Side-chain swaps in a nanobody directed at a phage replisome organizer protein

The target was the phage replisome organizer protein from Lactococcus lactis subsp. cremoris.

Target sequence: MEKEKKTETEELFSNYFSIFTNLSKKNLSRRAMALQVFITLSYEQKERSVIGANNYVEYYKSKNPGDNEAKFSINAYEFLSNMMFEEYQQKVKVKKETLGGLI

Starting nanobody (numbered sequentially, not by an antibody scheme): QVQLQESGGGLVQAGGSLRLSCAASGNVTSDDDMGWYRQAPGKEREFVAGISVDGTVYADSVKGRFTISRDNAKNTVYLQMNSLKPEDTAVYYCAAILVDTDERYWGQGTQVTVSS

Predicted starting complex, target first:
């Protein structure tokens, strides 16, 4: 499929944004700003942003379990505008510091 | 608006200590969140320690070695770094996060280099 449909972009953004709102409700106020950056991304970058978001959230929670509200996490707008998703294309290994580590 | 000035970085041998300071000016109050992040060459900026009205939070990698504190009278946050390791080498950035807006402001960073 060579052409990008608006529905596919909306679905990718919905997935992207829900990952961040599930991490922290602080992201709710950032929806419009994040969308404005998201629509400027290439289709490949949009897909990579979803992958990156999932890996970032998993990484953040594993490294910072005491931050229950994820107050100090990078928000959905910053993650896109700084192209941070490119650094999270691979799953980050979870250390086994407690009972039962995650992979 | 908000300006953040870090200081206290430098070169130190492994096992040593450093104390970073971050003076905030502008629209930052003691109710806002403040924190330290770091970025090693070729890596993304990662969270180190944070302080809010609810208490302190530390990344697992620094827990027990680093202590964050705040002097509300000076609007300044500190990071006491003990038992430093070469993997702590990075540019350390102070951030202020306004509670009402989640606006984040960054300092210019201060270099910490830990030699083996």
């Amino acid at each position: 499929m060579e052409k990008e449909k608006k529905t596919e972009t909306e679905e990718l953004f919905s997935n992207y944004f829900s990952i961040f709102t599930n991490l922290s409700k602080k992201n709710l106020s950032r929806r419009a700003m994040a969308l404005q950056v998201f629509i400027t991304l290439s289709y490949e970058q949009k897909e990579r942003s979803v992958i990156g978001a999932n890996n970032y959230v998993e990484y953040y929670k594993s490294k910072n379990p005491g931050d229950n509200e994820a107050k100090f996490s990078i928000n959905a707008y910053e993650f896109l505008s700084n192209m941070m998703f490119e650094e999270y294309q691979q799953k980050v290994k979870v250390k086994k510091e407690t009972l039962g580590g995650l992979i | 608006q908000v300006q953040l000035q870090e200081s206290g970085g430098g070169l130190v041998q492994a096992g040593g200590s450093l104390r970073l300071s971050c003076a905030a000016s502008g629209n930052v109050t003691s109710d806002d969140d403040m924190g330290w992040y770091r970025q090693a060459p070729g890596k993304e900026r990662e969270f180190v320690a944070g302080i809010s009205v609810d208490g302190t939070v530390y990344a697992d990698s620094v827990k027990g070695r680093f202590t964050i504190s705040r002097d509300n009278a000076k609007n300044t946050v500190y990071l006491q770094m003990n038992s430093l390791k070469p993997e702590d080498t990075a540019v350390y950035y102070c951030a202020a996060i306004l509670v009402d807006t989640d606006e984040r402001y960054w300092g210019q960073g201060t270099q910490v280099t830990v030699s083996s």

All structures and binding changes were predicted computationally, and none was measured in the laboratory.

(1) G50F replaced a CDR2 glycine that grazed target F72. The variant was predicted to bind far less strongly than the starting nanobody, which remained the working design. No reliable pose emerged, possibly because a ring left too little room for F72.

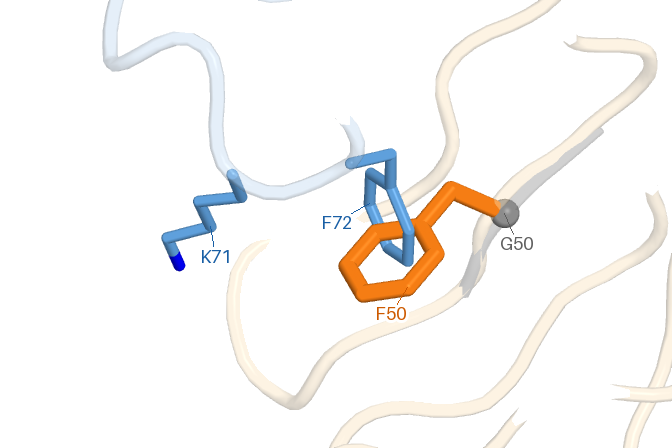
G50F near target K71 and F72, overlaid on the earlier pose, with the old residue gray, the new one orange and target residues blue. Only one of the repeated predictions is pictured each time, with dashes for its possible hydrogen bonds; the text goes by what most predictions agree on, which may be fewer bonds.

(2) I51Q/I97S/T101Y changed I51 in CDR2, which brushed target F72, and two CDR3 residues: I97, packed against F72, and T101, at the fringe of target S29 and R30. In the model, the swaps severely compromised binding and were discarded. The pose was uncertain. Losing nonpolar surface around F72 was a plausible cause, although no swap was isolated.

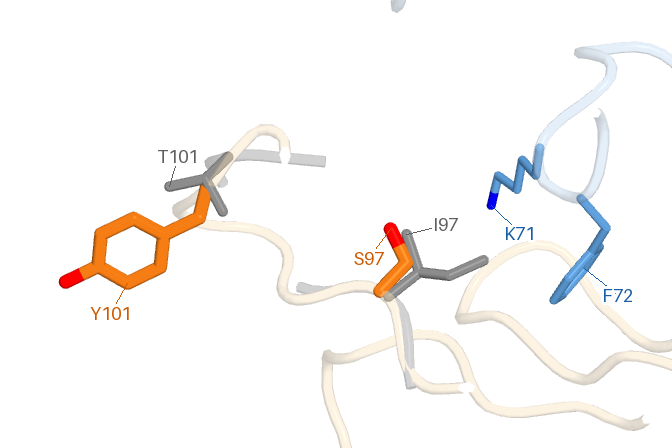
I97S/T101Y with target K71 and F72, overlaid on the earlier pose.

(3) A59T/D102S/R104K altered A59 in CDR2, marginally in contact with target K63 and N64, and two CDR3 residues. D102 lay against target K26 and hydrogen-bonded to R30 and N75. R104, near target K26, bonded to the S73 backbone, rested on I74 and E78, and formed a salt bridge with E78. Predicted recognition was much poorer than in the working design, with no dependable pose. Serine and lysine may have been unable to reproduce this polar network.

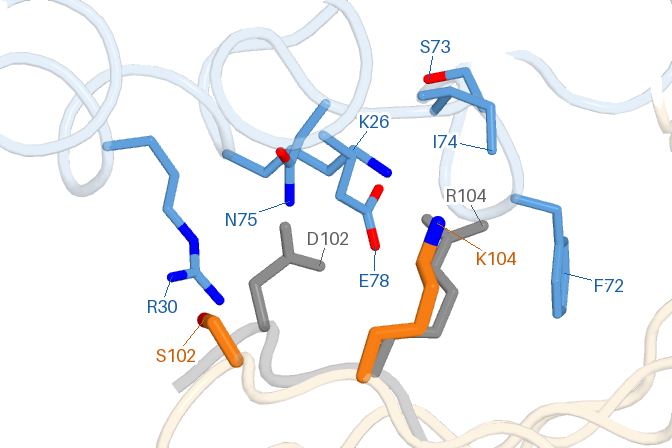
D102S/R104K with target K26, R30, S73, N75 and E78, overlaid on the earlier pose.

(4) A59E/D102Y/E103W changed the same A59 and D102, along with CDR3 residue E103, which skimmed target R30. Modelled engagement of the target waned sharply, and the variant was dropped. No trustworthy pose was found. Adjacent aromatic side chains may have fitted this polar patch poorly.

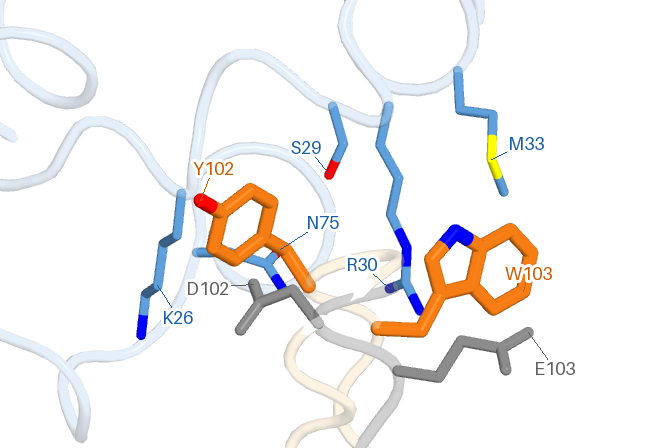
D102Y/E103W with target K26, R30 and N75.

(5) D33K/E103R reversed the charges of D33 in CDR1, which leaned on target F72, and E103, near target R30. Relative to the working design, the pair strengthened the predicted association and was carried forward. K33 kept the F72 contact and added a hydrogen bond to the target K71 backbone, despite lying near the like-charged K26. R103 grazed target E78. Binder D102 gained a salt bridge with target K26 but lost its backbone bond to R30, while binder R104 traded its packing and salt bridge with E78 for a backbone hydrogen bond. The new bonds may have helped, but neither swap could be credited separately.

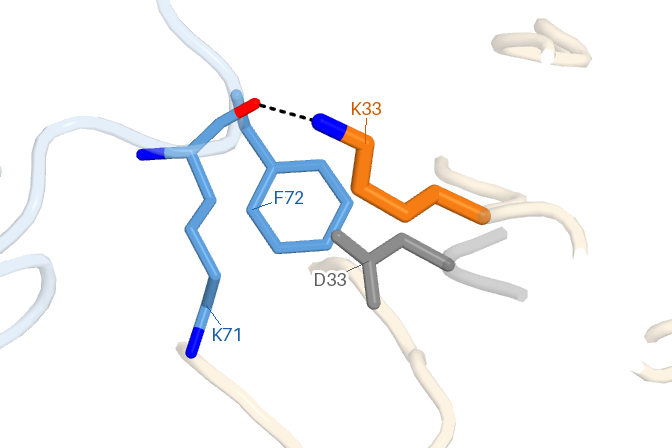
D33K with target K71 and F72.

(6) G50E/R104A changed the glycine beside target F72 and the arginine spanning target S73, I74 and E78. The swaps presumably made the binder far inferior to the working design, and the model gave no settled pose. Crowding F72 or removing the arginine's contacts could each have been responsible.

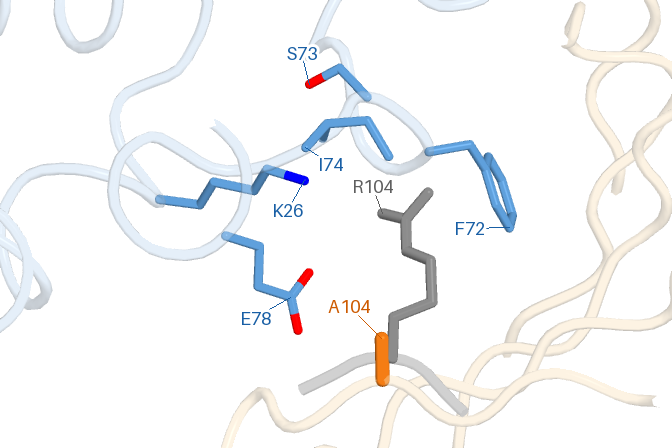
R104A with target K26, S73, I74 and E78, overlaid on the earlier pose.

(7) D102L replaced the aspartate that paired with target K26 and hydrogen-bonded to N75. The variant was expected to bind much less strongly than the working design, and it could not be placed reliably. Leucine has a similar branched shape but no charge or side-chain acceptor, which suggested that polarity mattered here.

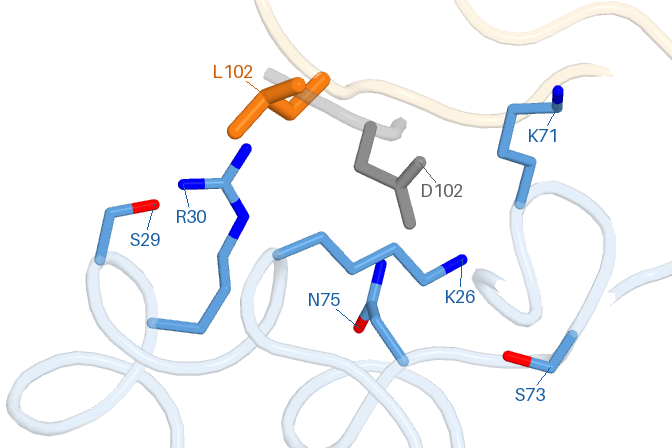
D102L with target K26, R30 and N75, overlaid on the earlier pose.

(8) M34Y/D54W altered M34 in CDR1, in slight contact with target F72, and D54 in CDR2, close to the like-charged target E69. According to the prediction, the pair greatly compromised binding and left the pose undefined. The sparse original contacts did not explain this, although the added bulk might have distorted the nanobody.

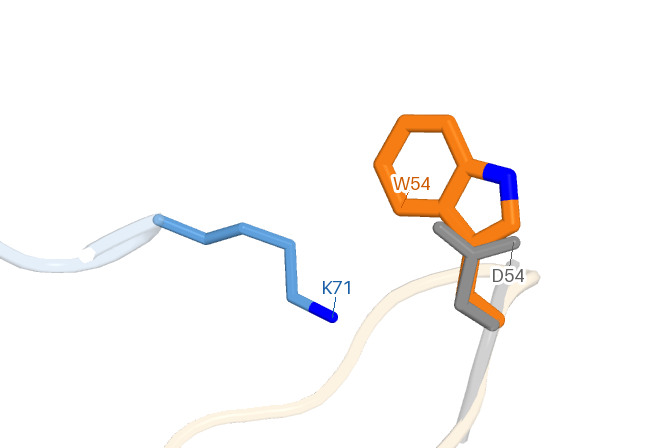
D54W with target K71, overlaid on the earlier pose.

(9) V57I added one methylene group to a CDR2 residue nestled against target D67 and F72. Computed recognition was far poorer than in the working design, and no credible pose remained. So large an effect from a conservative swap suggested a tight fit against this target loop.

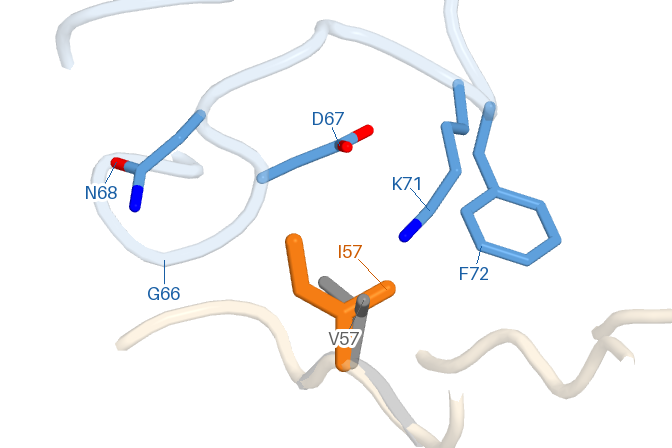
V57I with target D67, K71 and F72, overlaid on the earlier pose.

(10) R104Q replaced the arginine that bonded to the target S73 backbone and rested on I74, near K26 and E78. Predicted engagement fell steeply, without a reliable pose. Glutamine would have removed any repulsion from target K26, so arginine's reach and hydrogen-bond donors probably outweighed that cost.

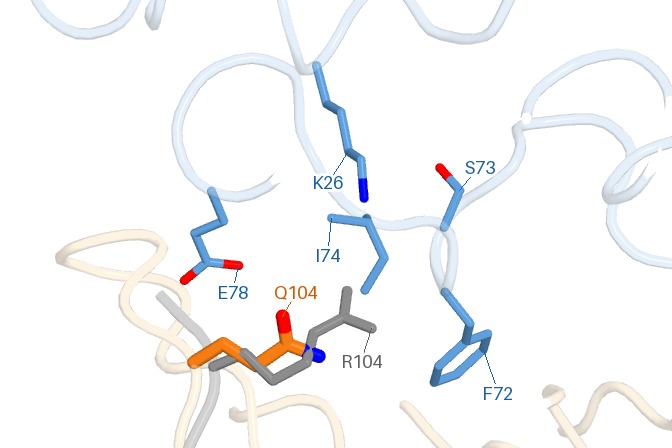
R104Q with target K26, S73, I74 and E78, overlaid on the earlier pose.

(11) K33N/S52N changed K33, which bonded to the target K71 backbone and lay on F72, and S52 in CDR2, which brushed both. Relative to the working design, the pair greatly weakened the modelled association. The pose was unresolved. Asparagine may have been too short at position 33 or too large at 52.

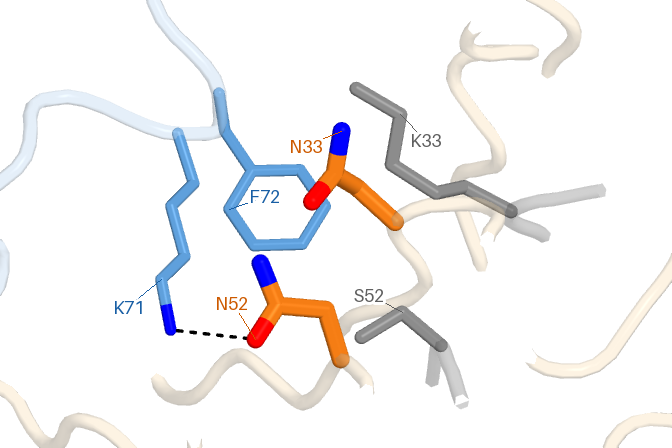
K33N/S52N with target K71 and F72.

(12) D31N/K33Y/D102N altered D31 in CDR1, which had no persistent contact, K33 at target K71 and F72, and D102 at target K26 and N75. The swaps were predicted to make the binder far inferior to the working design, with no dependable pose. Losing the charge at either 33 or 102 could have contributed.

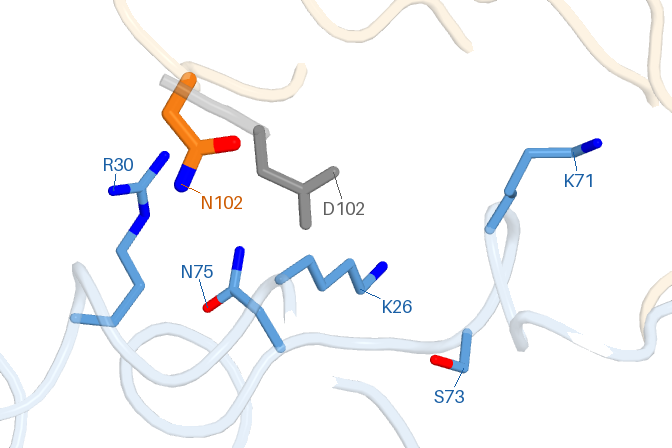
D102N with target K26, K71 and N75, overlaid on the earlier pose.

(13) D102N alone turned the carboxylate facing target K26 and N75 into an amide. The variant seemed, in the model, to bind far less strongly than the working design, and its pose was uncertain. Asparagine retains aspartate's size and can still hydrogen-bond, so the salt bridge with K26 was probably the critical loss. This swap alone could have accounted for variant 12.

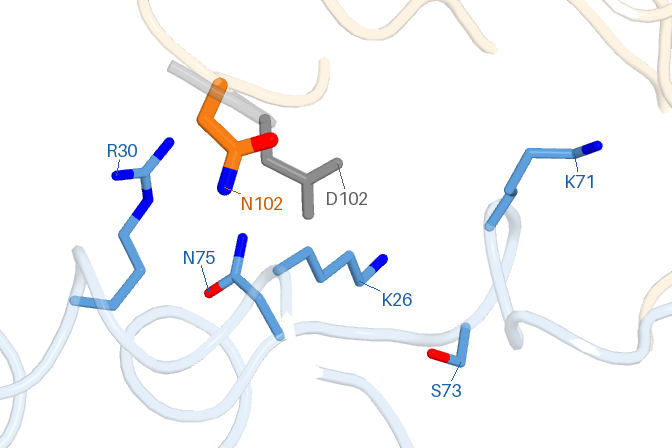
D102N with target K26, R30 and N75, overlaid on the earlier pose.

(14) S52Y/V57R/D102L changed S52, beside target K71 and F72, V57, against target D67 and F72, and the aspartate paired with target K26. The combination severely compromised predicted binding and was set aside. The nanobody adopted a different pose, in which Y52 and R57 had no stable contacts and L102 lay against target Y56, Y59 and Y88. This aromatic patch apparently did not compensate for the original contacts.

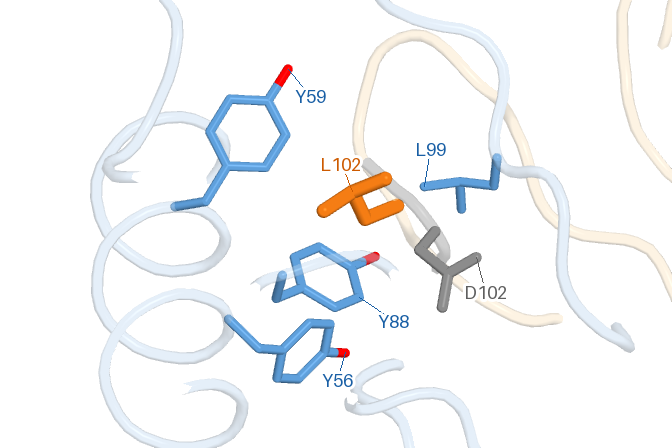
D102L with target Y56, Y59 and Y88, with the earlier binder overlaid on the variant's pose.

(15) R103H replaced a CDR3 arginine that only grazed target E78. Predicted recognition improved over the working design, and the swap was retained. H103 touched E78 just as lightly, so the contacts did not explain the gain.

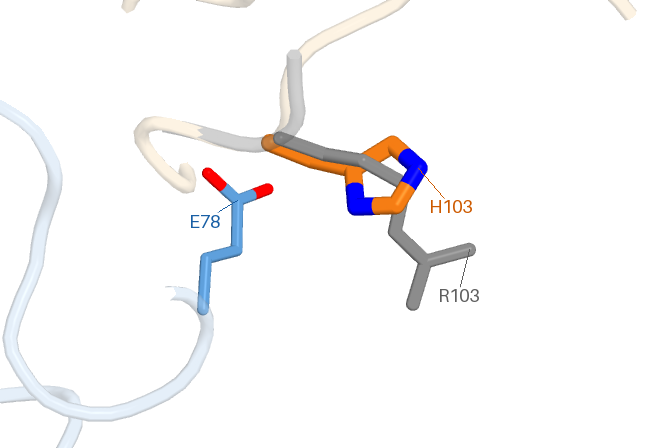
R103H with target E78.

(16) G50Y/I51K enlarged the glycine and charged the isoleucine that bordered target F72. Computed engagement waned drastically, and no reliable pose was obtained. The result agreed with variants 1 and 6 in suggesting little room at position 50, although K51 may also have contributed.

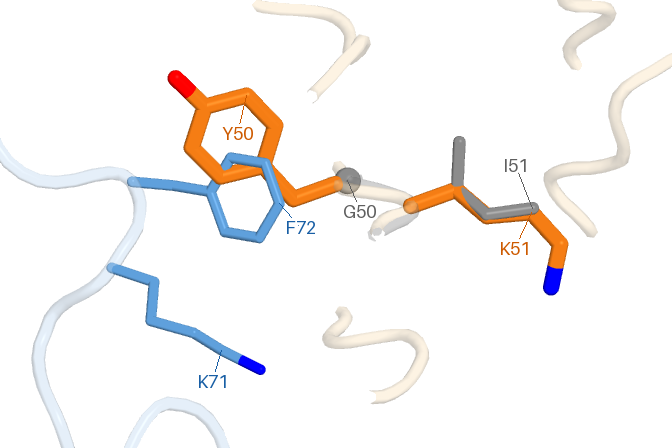
G50Y/I51K with target K71 and F72, overlaid on the earlier pose.

(17) V57G/T101Q/R104Q altered V57, against target D67 and F72, and T101, which now made a backbone hydrogen bond with target R30. It also replaced R104, now bonded to the target F72 and S73 backbones and lying on I74 and E78. Relative to the working design, the swaps greatly weakened the predicted association, leaving no settled pose. R104Q had been damaging alone and probably sufficed here.

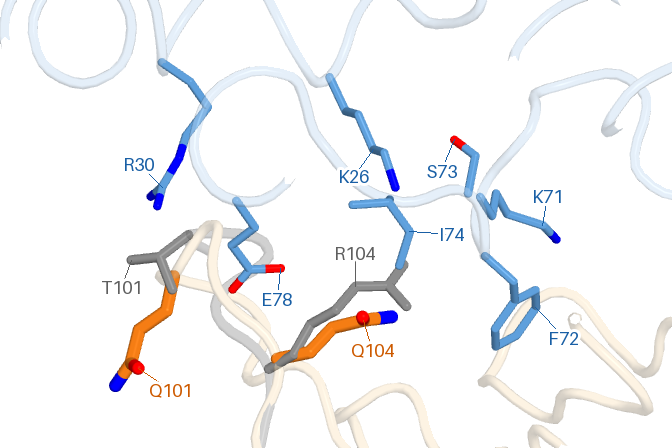
T101Q/R104Q with target R30, F72, S73, I74 and E78, overlaid on the earlier pose.

(18) V57T/L98R/D102N changed the valine at target D67 and F72, L98 in CDR3, which had no lasting contact, and the aspartate at target K26 and N75. The swaps presumably made the binder much worse than the working design, and the modelled pose was unreliable. The lost salt bridge was again a likely cause, obscuring any effect of the other swaps.

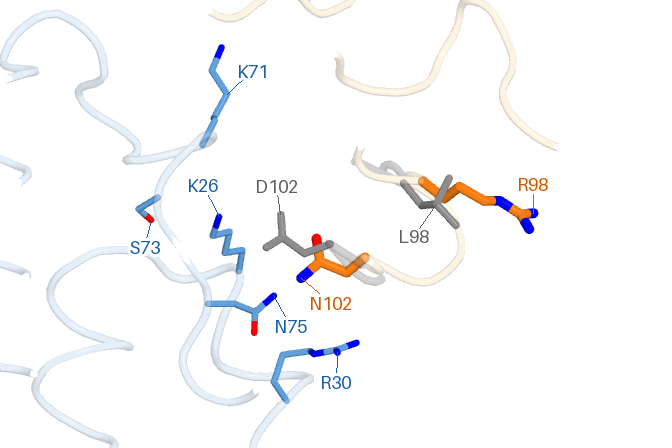
L98R/D102N with target K26, R30 and N75, overlaid on the earlier pose.

(19) D31T/D100E/H103N altered D31 in CDR1 and D100 in CDR3, neither in steady contact with the target, and H103, which skimmed target E78. The variant was predicted to bind more strongly than the working design and replaced it. T31 and E100 still had no steady contacts, whereas N103 hydrogen-bonded to target R30. Framework residue E44 lost its hydrogen bond and packing with target Y59 and settled against E87, while binder D102 came near the like-charged target E78. The R30 bond was a plausible source of the gain, but H103N was not tested alone.

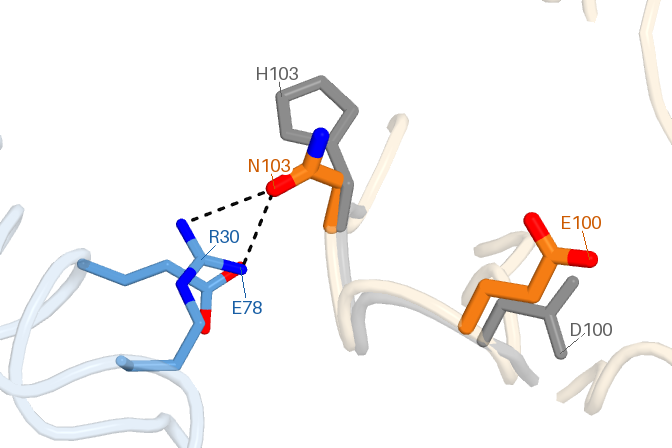
D100E/H103N with target R30 and E78.

Variant 19 was the best design overall, carrying D31T/D33K/D100E/E103N relative to the start. It was predicted to bind far better than the starting nanobody, with a confidently modelled interface.

Final sequence: QVQLQESGGGLVQAGGSLRLSCAASGNVTSTDKMGWYRQAPGKEREFVAGISVDGTVYADSVKGRFTISRDNAKNTVYLQMNSLKPEDTAVYYCAAILVETDNRYWGQGTQVTVSS

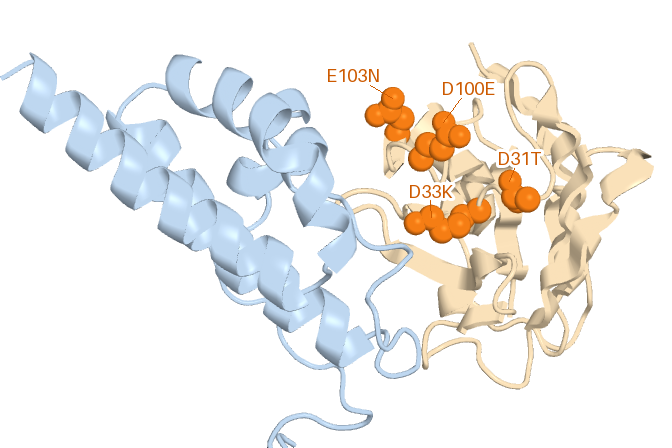
The final complex, with the target pale blue, the binder pale orange and side chains that differ from the start as orange spheres.

The predictions favored a binder that enclosed target F72 with K33, F47, V57 and I97, while Y37 hydrogen-bonded to its backbone. Glycine at binder position 50 and valine at 57 were preferred, as single swaps to larger residues were costly at both. Framework contacts, untested by swaps, extended the interface: F47 to target N64, D60 to K63 and P65, and E44 to E87 and Y88.

In CDR3, the predictions favored aspartate at 102, facing target K26 and N75, and arginine at 104, bonding to the target F72 and S73 backbones and pairing with E78. Position 103 was more tolerant, and the best design placed a neutral, polar asparagine there beside target R30. The changes to avoid were added bulk around target F72, neutralizing binder D102 and shortening binder R104, even through seemingly conservative swaps.